# Side-chain variants of a minibinder against a hemoglobin-like flavoprotein

A histidine stands out among the leucines, valines and aromatic rings of this site on a hemoglobin-like flavoprotein, because its side chain can both pack against a binder and form hydrogen bonds with it.

Target sequence: MTINPVLIKSSFAALEPHGPEVAAYFYRHLFEHNPGVRSLFAEHLGEQQDRLWSALGALVTHLEDTETVVGLLQELGRRHAGYGALPAHFPAVGASLLAALRHFAGEEWTPETEASWTAVYGVVAETMGQALAETSG

Starting minibinder, 92 residues: SEYERRYAGYSPKTRRELIRLSEDIDYIAEKIRKINKRIRKVEKKVRKLRKKGKKGKKLREAEEELEALLIARGNYFLFLLFNELLRVLASQ

The two are predicted to dock like this:
């Protein structure tokens, strides 16, 4: 499974008019599909929603420099390995993220586009999982 | 603040962004620490209920809380990494 930067950038362009709505949809989807999670996210959602959109934009901007982005994610994962995040719980977060992107991308959302975004999320999730495994005691 | 001094060499716009990102990283890290503390408590509760052979409402509720905590931790950790990435890239 490979990342297609052209498909990522074109689908992201379709998402740009909907930026705040993508982030809001993501959290709504996450809470609807995972009961009990909402209470763990207090009154600070507005800031977290803004950060989600900014982070997606930064990933898309630097997508073609994959080696640098992966290296940074690996280092950041190792630095924060003590936080205990597990790869098994990233699929629920990833499912809600992909659902939000799919909903707003419209006709730009082809099976190949979905595969490319899934690959991006997979790199992030795998990087965190590897960092946690390396520091497990 | 420590961040105003740390980022004094950047343009005002970039400095404001870096400070905001750094403060958000601190906030997210604190949320993760609190979630981890709760996870440890709920894991102990689940183990105790399972050892007693309880299979009713209390075990189900504890397992559901543990699952919710784990999903929330995953989301906060992802955002911690995203904010750190944004901070490093903005500092270039």
């Amino acid at each position: 499974m490979t990342i297609n930067p052209v498909l990522i950038k074109s689908s992201f362009a379709a998402l740009e008019p909907h930026g705040p709505e993508v982030a809001a949809y993501f959290y709504r989807h996450l809470f609807e599909h995972n009961p009990g999670v909402r209470s763990l996210f207090a009154e600070h959602l507005g800031e977290q929603q803004d950060r989600l959109w900014s982070a997606l934009g930064a990933l898309v901007t630097h997508l073609e420099d994959t080696e640098t982005v992966v290296g940074l994610l690996q280092e950041l994962g190792r630095r924060h390995a003590g936080y205990g995040a597990l790869p098994a719980h990233f699929p629920a977060v990833g499912a809600s993220l992909l659902a939000a992107l799919r909903h707003f991308a419209g006709e730009e959302w082809t099976p190949e586009t979905e595969a490319s975004w899934t690959a991006v999320y997979g790199v992030v999730a795998e990087t965190m999982g590897q960092a946690l495994a390396e520091t497990s005691g | 603040s420590e961040y105003e001094r740390r980022y004094a060499g950047y343009s005002p716009k970039t400095r404001r962004e870096l400070i905001r990102l750094s403060e958000d990283i601190d906030y997210i890290a604190e949320k993760i620490r609190k979630i981890n503390k709760r996870i440890r408590k709920v894991e102990k509760k689940v183990r105790k209920l399972r050892k007693k052979g309880k299979k009713g409402k209390k075990l189900r509720e504890a397992e559901e809380e543990l699952e919710a905590l784990l999903i929330a931790r995953g989301n906060y950790f992802l955002f911690l990494l995203f904010n750190e990435l944004l901070r490093v890239l903005a500092s270039q």

The binder laid its third helix along the site, past that histidine, His80, while its second helix reached the target's Arg51 and Tyr83. All structures were predicted, and each outcome came from comparing computed interfaces, with nothing measured. Every round mutated the template, meaning the best design so far, and mutations were carried forward only when predicted binding improved.

## Round 1: Leu80→Val/Leu81→Tyr

Leu80→Val/Leu81→Tyr, in helix 3, left predicted binding essentially unchanged. The shorter Val80 kept the target's Tyr83 but lost its His80, while Tyr81 added that histidine to the old leucine's contacts with target Leu76 and Met128. Binder Glu84 also gained a salt bridge to target Arg79. Gains and losses may have cancelled.

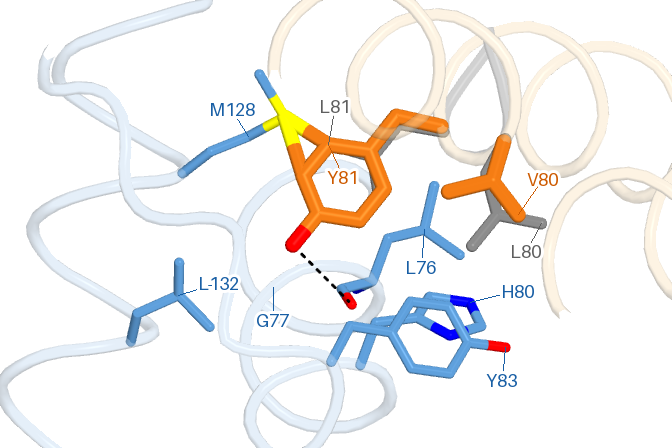
Leu80→Val/Leu81→Tyr, with old side chains in gray, new ones in orange, and target residues including Leu76, His80 and Tyr83 in blue. Only one of the repeated predictions is pictured each time, with dashes for its possible hydrogen bonds; the description keeps to bonds found in a majority of the models.

## Round 2: Arg33→Lys/Tyr76→Lys

The Arg33→Lys/Tyr76→Lys variant scored far below the template. Arg33 in helix 2 had only grazed target Tyr83, whereas Tyr76 in helix 3 had rested against target Phe41 and hydrogen-bonded to the backbone of target Leu40. Losing the tyrosine seems the likelier cause, although the variant could not be placed reliably.

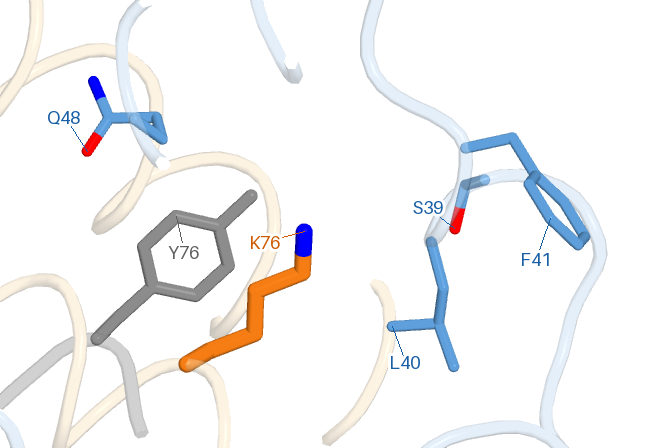
Tyr76→Lys beside target Leu40, Phe41 and Gln48.

## Round 3: Asp24→Asn/Ala72→Lys

With Asp24→Asn/Ala72→Lys, predicted binding was sharply reduced. Asp24 in helix 2 had formed a salt bridge with target Arg51, and Ala72 in helix 3 had fitted against target Leu40 and Phe41. No dependable complex emerged. Removing the charge pair or crowding lysine into a hydrophobic spot could each be responsible.

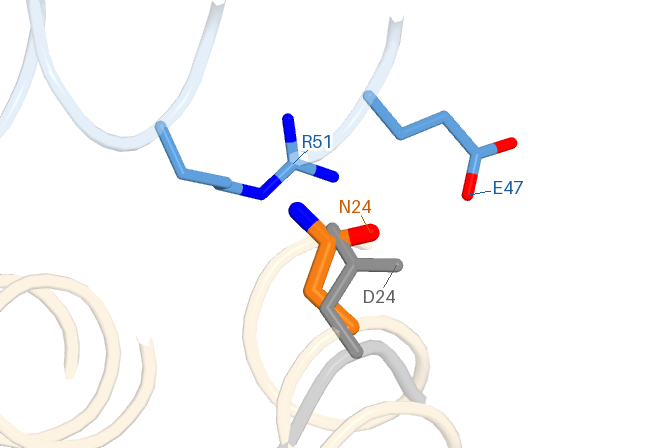
Asp24→Asn overlaid on the template's pose, near target Glu47 and Arg51.

## Round 4: Lys31→Phe/Phe77→Val

The design carrying Lys31→Phe/Phe77→Val was predicted to bind worse. Lys31 in helix 2 had hardly reached the target, but Phe77 in helix 3 had nestled among its His80, Tyr83, Ala85 and Met128. Valine probably could not fill the ring's space, though the variant's placement was too uncertain to show this.

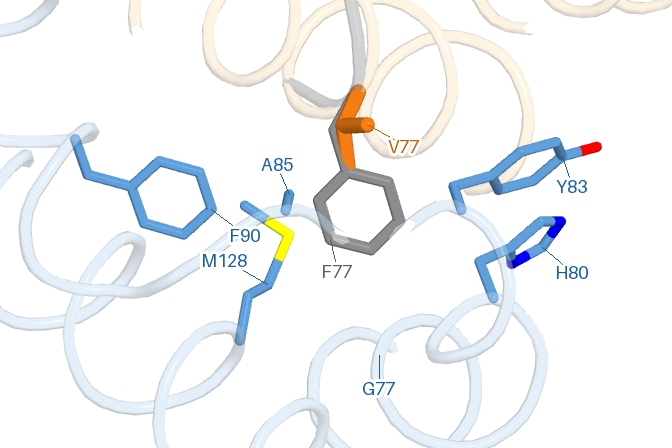
Phe77→Val among target His80, Tyr83, Ala85 and Met128.

## Round 5: Asn75→Met/Leu81→Asp

Asn75→Met/Leu81→Asp, both in helix 3, reduced predicted binding. Met75 kept asparagine's contacts with target Leu30 and Phe41 and added Phe26, Tyr27 and Val93. Asp81 hydrogen-bonded to target His80, while binder Arg73 lost its bond to the backbone of target Gly84. The added contacts do not explain the decline; crowding at 75, or a charge against target Leu76 and Met128, might.

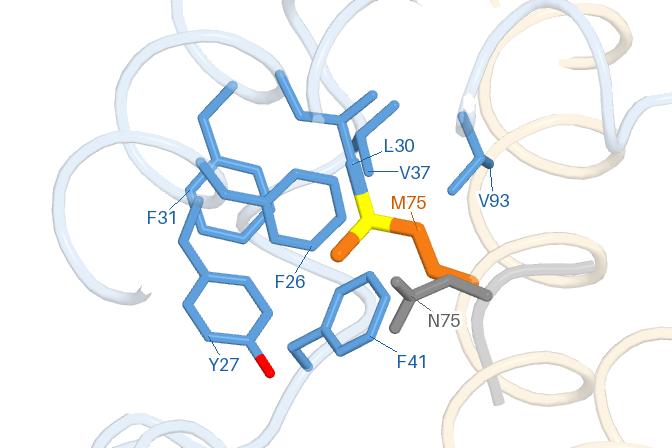
Asn75→Met surrounded by target Phe26, Tyr27, Leu30, Phe41 and Val93.

## Round 6: Leu81→Glu/Leu86→Phe

The helix 3 pair Leu81→Glu/Leu86→Phe scored about level with the template. Glu81 retained leucine's packing and hydrogen-bonded to the target's His80 and Gly77 backbone. At binder position 86, contacts moved from target Ser54, Ala55 and Ala58 to Ala58, Leu59 and His62. Being longer than aspartate, glutamate may have satisfied its charged end more easily.

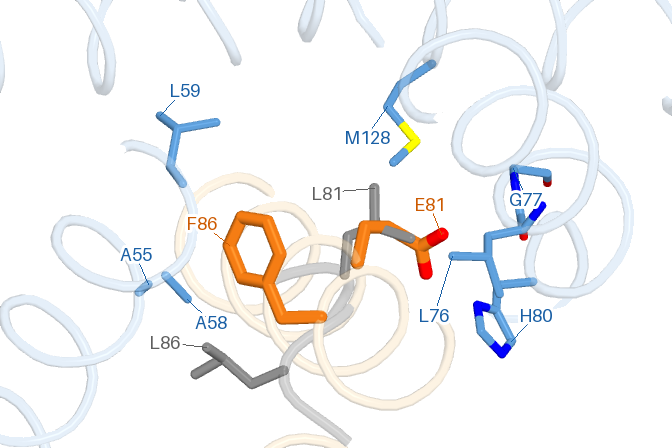
Leu81→Glu/Leu86→Phe with target Ala58, Leu59, Gly77 and His80.

## Round 7: Leu85→Asp/Leu86→Phe

After Leu85→Asp/Leu86→Phe, the design was predicted to bind far worse, and its position on the target was unresolved. Leu85 in helix 3 had lain against target Leu59 and Leu72. Since Phe86 was tolerated in the previous pairing, suspicion falls on the aspartate, whose charge would be costly to bury between leucines.

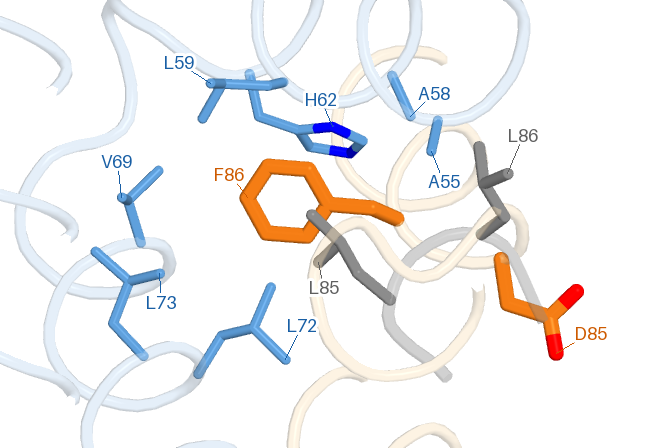
Leu85→Asp/Leu86→Phe near target Ala58, Leu59, His62 and Leu72.

## Round 8: Tyr76→Asp/Glu84→Ser

Predicted binding was greatly reduced by Tyr76→Asp/Glu84→Ser. Glu84 in helix 3 had touched target Leu76 and hydrogen-bonded to target His80, a reach that serine probably lacked. The ring against target Phe41 was also removed again. With no trustworthy structure, the two losses could not be weighed separately.

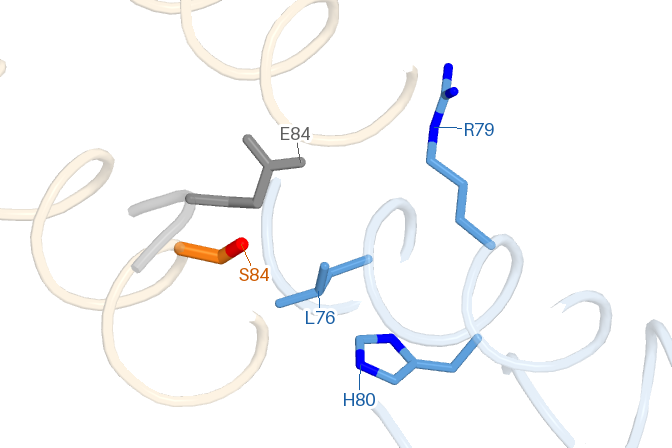
Glu84→Ser facing target Leu76, Arg79 and His80.

## Round 9: Asn36→Val/Leu85→Ser

Asn36→Val/Leu85→Ser scored far below the template and gave no reliable arrangement. Asn36 in helix 2 had hydrogen-bonded to the backbone of target Tyr83, which a valine side chain cannot do. Serine, like aspartate earlier, put a small polar group where Leu85 had met the target's leucines. Both results suggest that position 85 needs hydrophobic bulk, though neither isolated it.

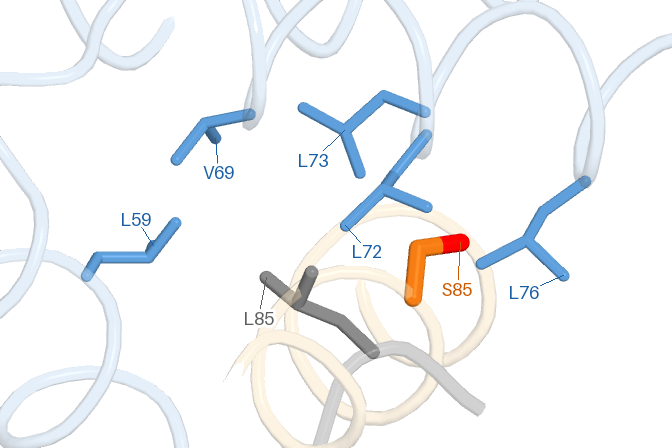
Leu85→Ser superimposed on the template's pose, beside target Leu59 and Leu72.

## Round 10: Leu78→Val/Leu81→Pro

The Leu78→Val/Leu81→Pro variant was predicted to bind worse. Leu78 had contacted target Val93, and Leu81 target Leu76 and Met128; the new contacts could not be established. Proline interrupts a helix's backbone hydrogen bonds and valine favors helices less than leucine, so helix 3 itself may have suffered.

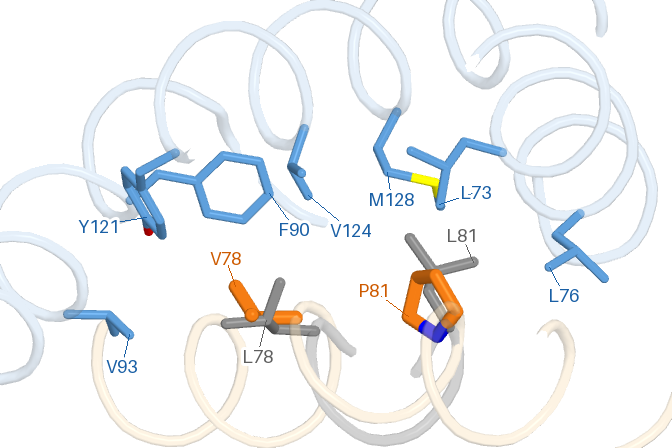
Leu78→Val/Leu81→Pro with target Leu76, Val93 and Met128.

## Round 11: Leu81→Ser

Leu81→Ser alone left predicted binding about the same. Serine stayed against target Met128 but no longer reached Leu76, and the binder's Arg73 and Tyr76 lost their hydrogen bonds to the target backbone. Apparently neither leucine's bulk nor those bonds were essential in this template, which was still the starting design.

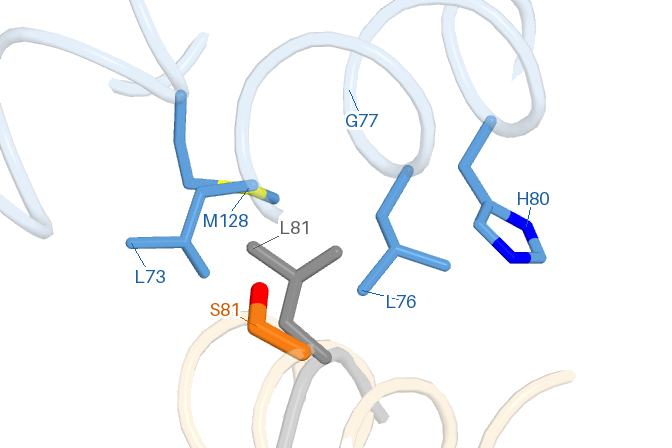
Leu81→Ser near target Leu76, His80 and Met128.

## Round 12: Leu21→Tyr/Ala72→Gly

With Leu21→Tyr/Ala72→Gly, predicted binding improved, and the variant became the template. Tyr21 in helix 2 lay against target Arg51, as leucine had. Gly72 only brushed target Val37, Leu40 and Phe41, where alanine had packed against the latter two. An aromatic ring may suit arginine's flat, charged end, or glycine may have let helix 3 settle differently, but the contacts do not decide it.

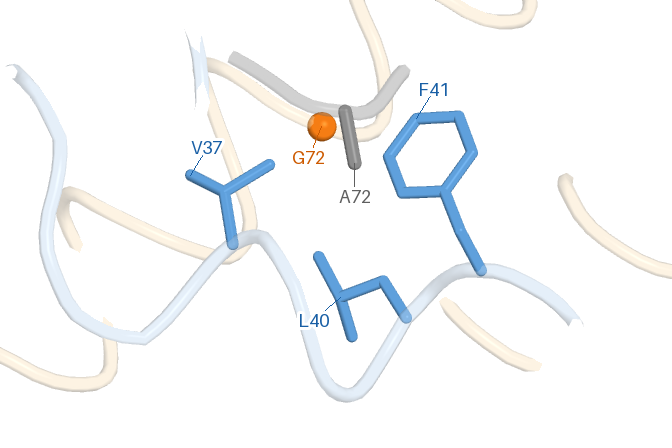
Ala72→Gly opposite target Val37, Leu40 and Phe41.

## Round 13: Asn75→Ala/Leu81→Phe

Asn75→Ala/Leu81→Phe scored far above the template, and both mutations were carried forward. Binder position 75 exchanged target Phe41 for Val93. Phe81 kept target Leu76 and Met128, gave up Gly77 and His80, and reached Val124. Nearby, binder Ile71 gained target His89, while binder Arg73 left target Gly84.

A small, helix-favoring alanine and a larger hydrophobic ring may together have matched this nonpolar surface better. Neither was tested alone, so the gain belongs to the pair.

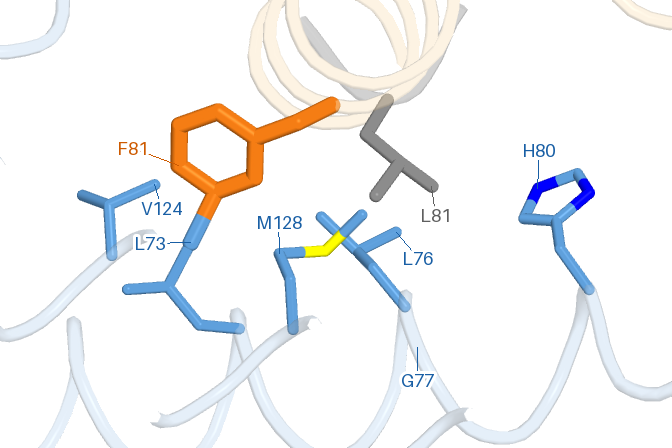
Leu81→Phe among target Leu76, Val124 and Met128.

## Round 14: Leu70→Ser/Leu78→Arg

Leu70→Ser/Leu78→Arg, in helix 3, strongly reduced predicted binding. Leu70 had leaned on target His89, but serine found no lasting partner. Leu78 had occupied a pocket formed by the target's Phe90, Val93 and Tyr121, whereas arginine lay against Phe26, Ala92 and Val93. The binder shifted and its Ile32 lost target Tyr83, perhaps because the pocket could not accommodate a long, charged side chain.

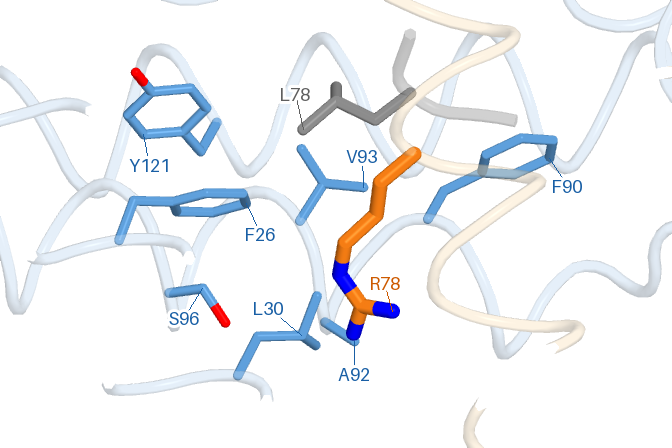
Leu78→Arg with target Phe26, Phe90, Val93 and Tyr121.

## Round 15: Leu70→Tyr/Leu86→Tyr

The design with Leu70→Tyr/Leu86→Tyr was predicted to bind worse. Tyr70 preserved the contact with target His89, while Tyr86 traded leucine's partners, target Arg51 and Ala55, for Ser54 and Ala58. The rings may have fitted less snugly, but the contacts offer no clear cause.

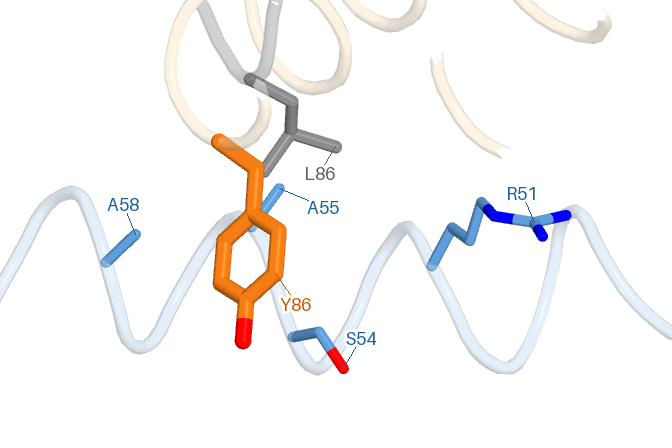
Leu86→Tyr alongside target Arg51, Ser54, Ala55 and Ala58.

## Round 16: Ala75→Phe/Phe79→Ser

Ala75→Phe/Phe79→Ser scored below the template. In effect, a ring moved one turn along helix 3: Phe75 kept target Val93 and took over target Phe26, Tyr27 and Phe41 from the old Phe79. Ser79 made no consistent contact, and binder Leu78 lost target Tyr121. As with methionine earlier, bulk at 75 may have hindered the seating of the helix.

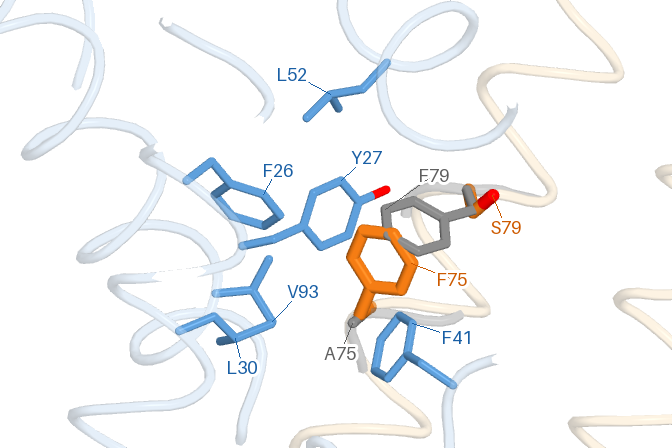
Ala75→Phe/Phe79→Ser near target Phe26, Tyr27, Phe41 and Val93.

## Round 17: Phe79→Asn

Phe79→Asn alone improved predicted binding and was kept. Packing against the target's Phe26, Tyr27 and Phe41 gave way to a hydrogen bond with Tyr27. Binder Ala75 gained target Phe41 and binder Tyr76 gained packing with target Leu40, although some peripheral contacts were lost. Asparagine may have let its neighbors settle closer while reaching a polar partner that serine had missed.

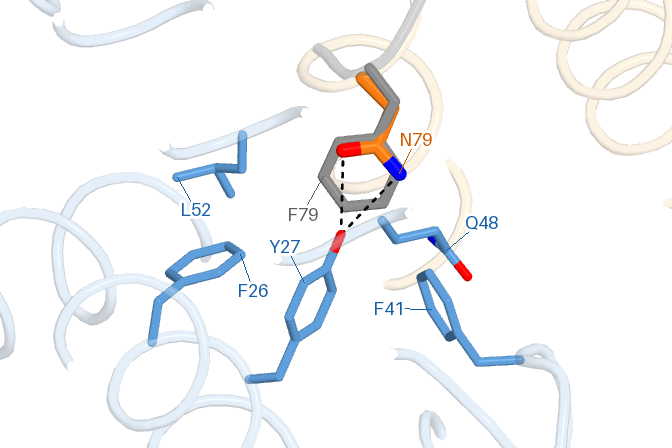
Phe79→Asn beside target Phe26, Tyr27 and Phe41.

## The resulting design

The best design combined Leu21→Tyr/Ala72→Gly/Asn75→Ala/Phe79→Asn/Leu81→Phe. It was predicted to bind far better than the start, and its interface was modelled with confidence.

Final sequence: SEYERRYAGYSPKTRRELIRYSEDIDYIAEKIRKINKRIRKVEKKVRKLRKKGKKGKKLREAEEELEALLIGRGAYFLNLFFNELLRVLASQ

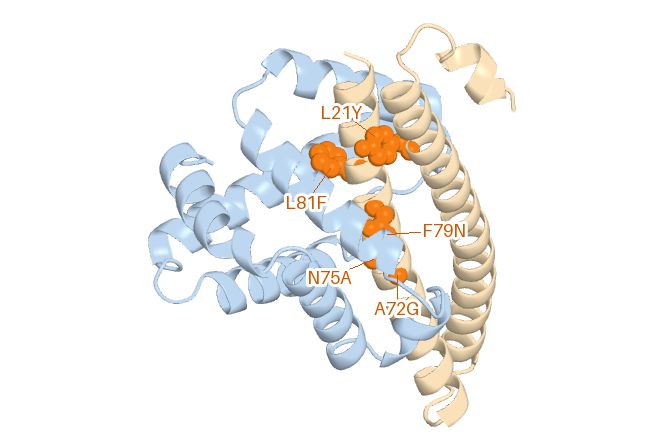
The final complex, with the target in pale blue, the binder in pale orange and side chains that differ from the start as orange spheres.

## What this target wants from a binder

The predictions favor a helix with a largely hydrophobic face: Phe77 against the target's Tyr83 and Met128, Leu78 against its Phe90 and Val93, and Leu85 against its Leu59 and Leu72. Binder position 81 tolerated varied side chains, but the best design placed phenylalanine there, toward target Val124 and Met128. Small residues at binder positions 72 and 75 and tyrosine at 21 were also favored, though only as members of pairs.

Polar side chains appear to do best with a specific partner. The clearest case was Asn79 with target Tyr27. The best design also kept Asp24 paired with target Arg51, Glu84 with target Arg79 and His80, and Tyr76 against target Leu40 and Phe41.

The predictions argue against charged or smaller residues at binder positions 76, 78 and 85, a smaller one at 77, bulk at 72 or 75, and proline within helix 3, although these cautions all rest on paired mutations. They favor a side chain whose size and polarity match its surroundings over one that merely touches more of the target.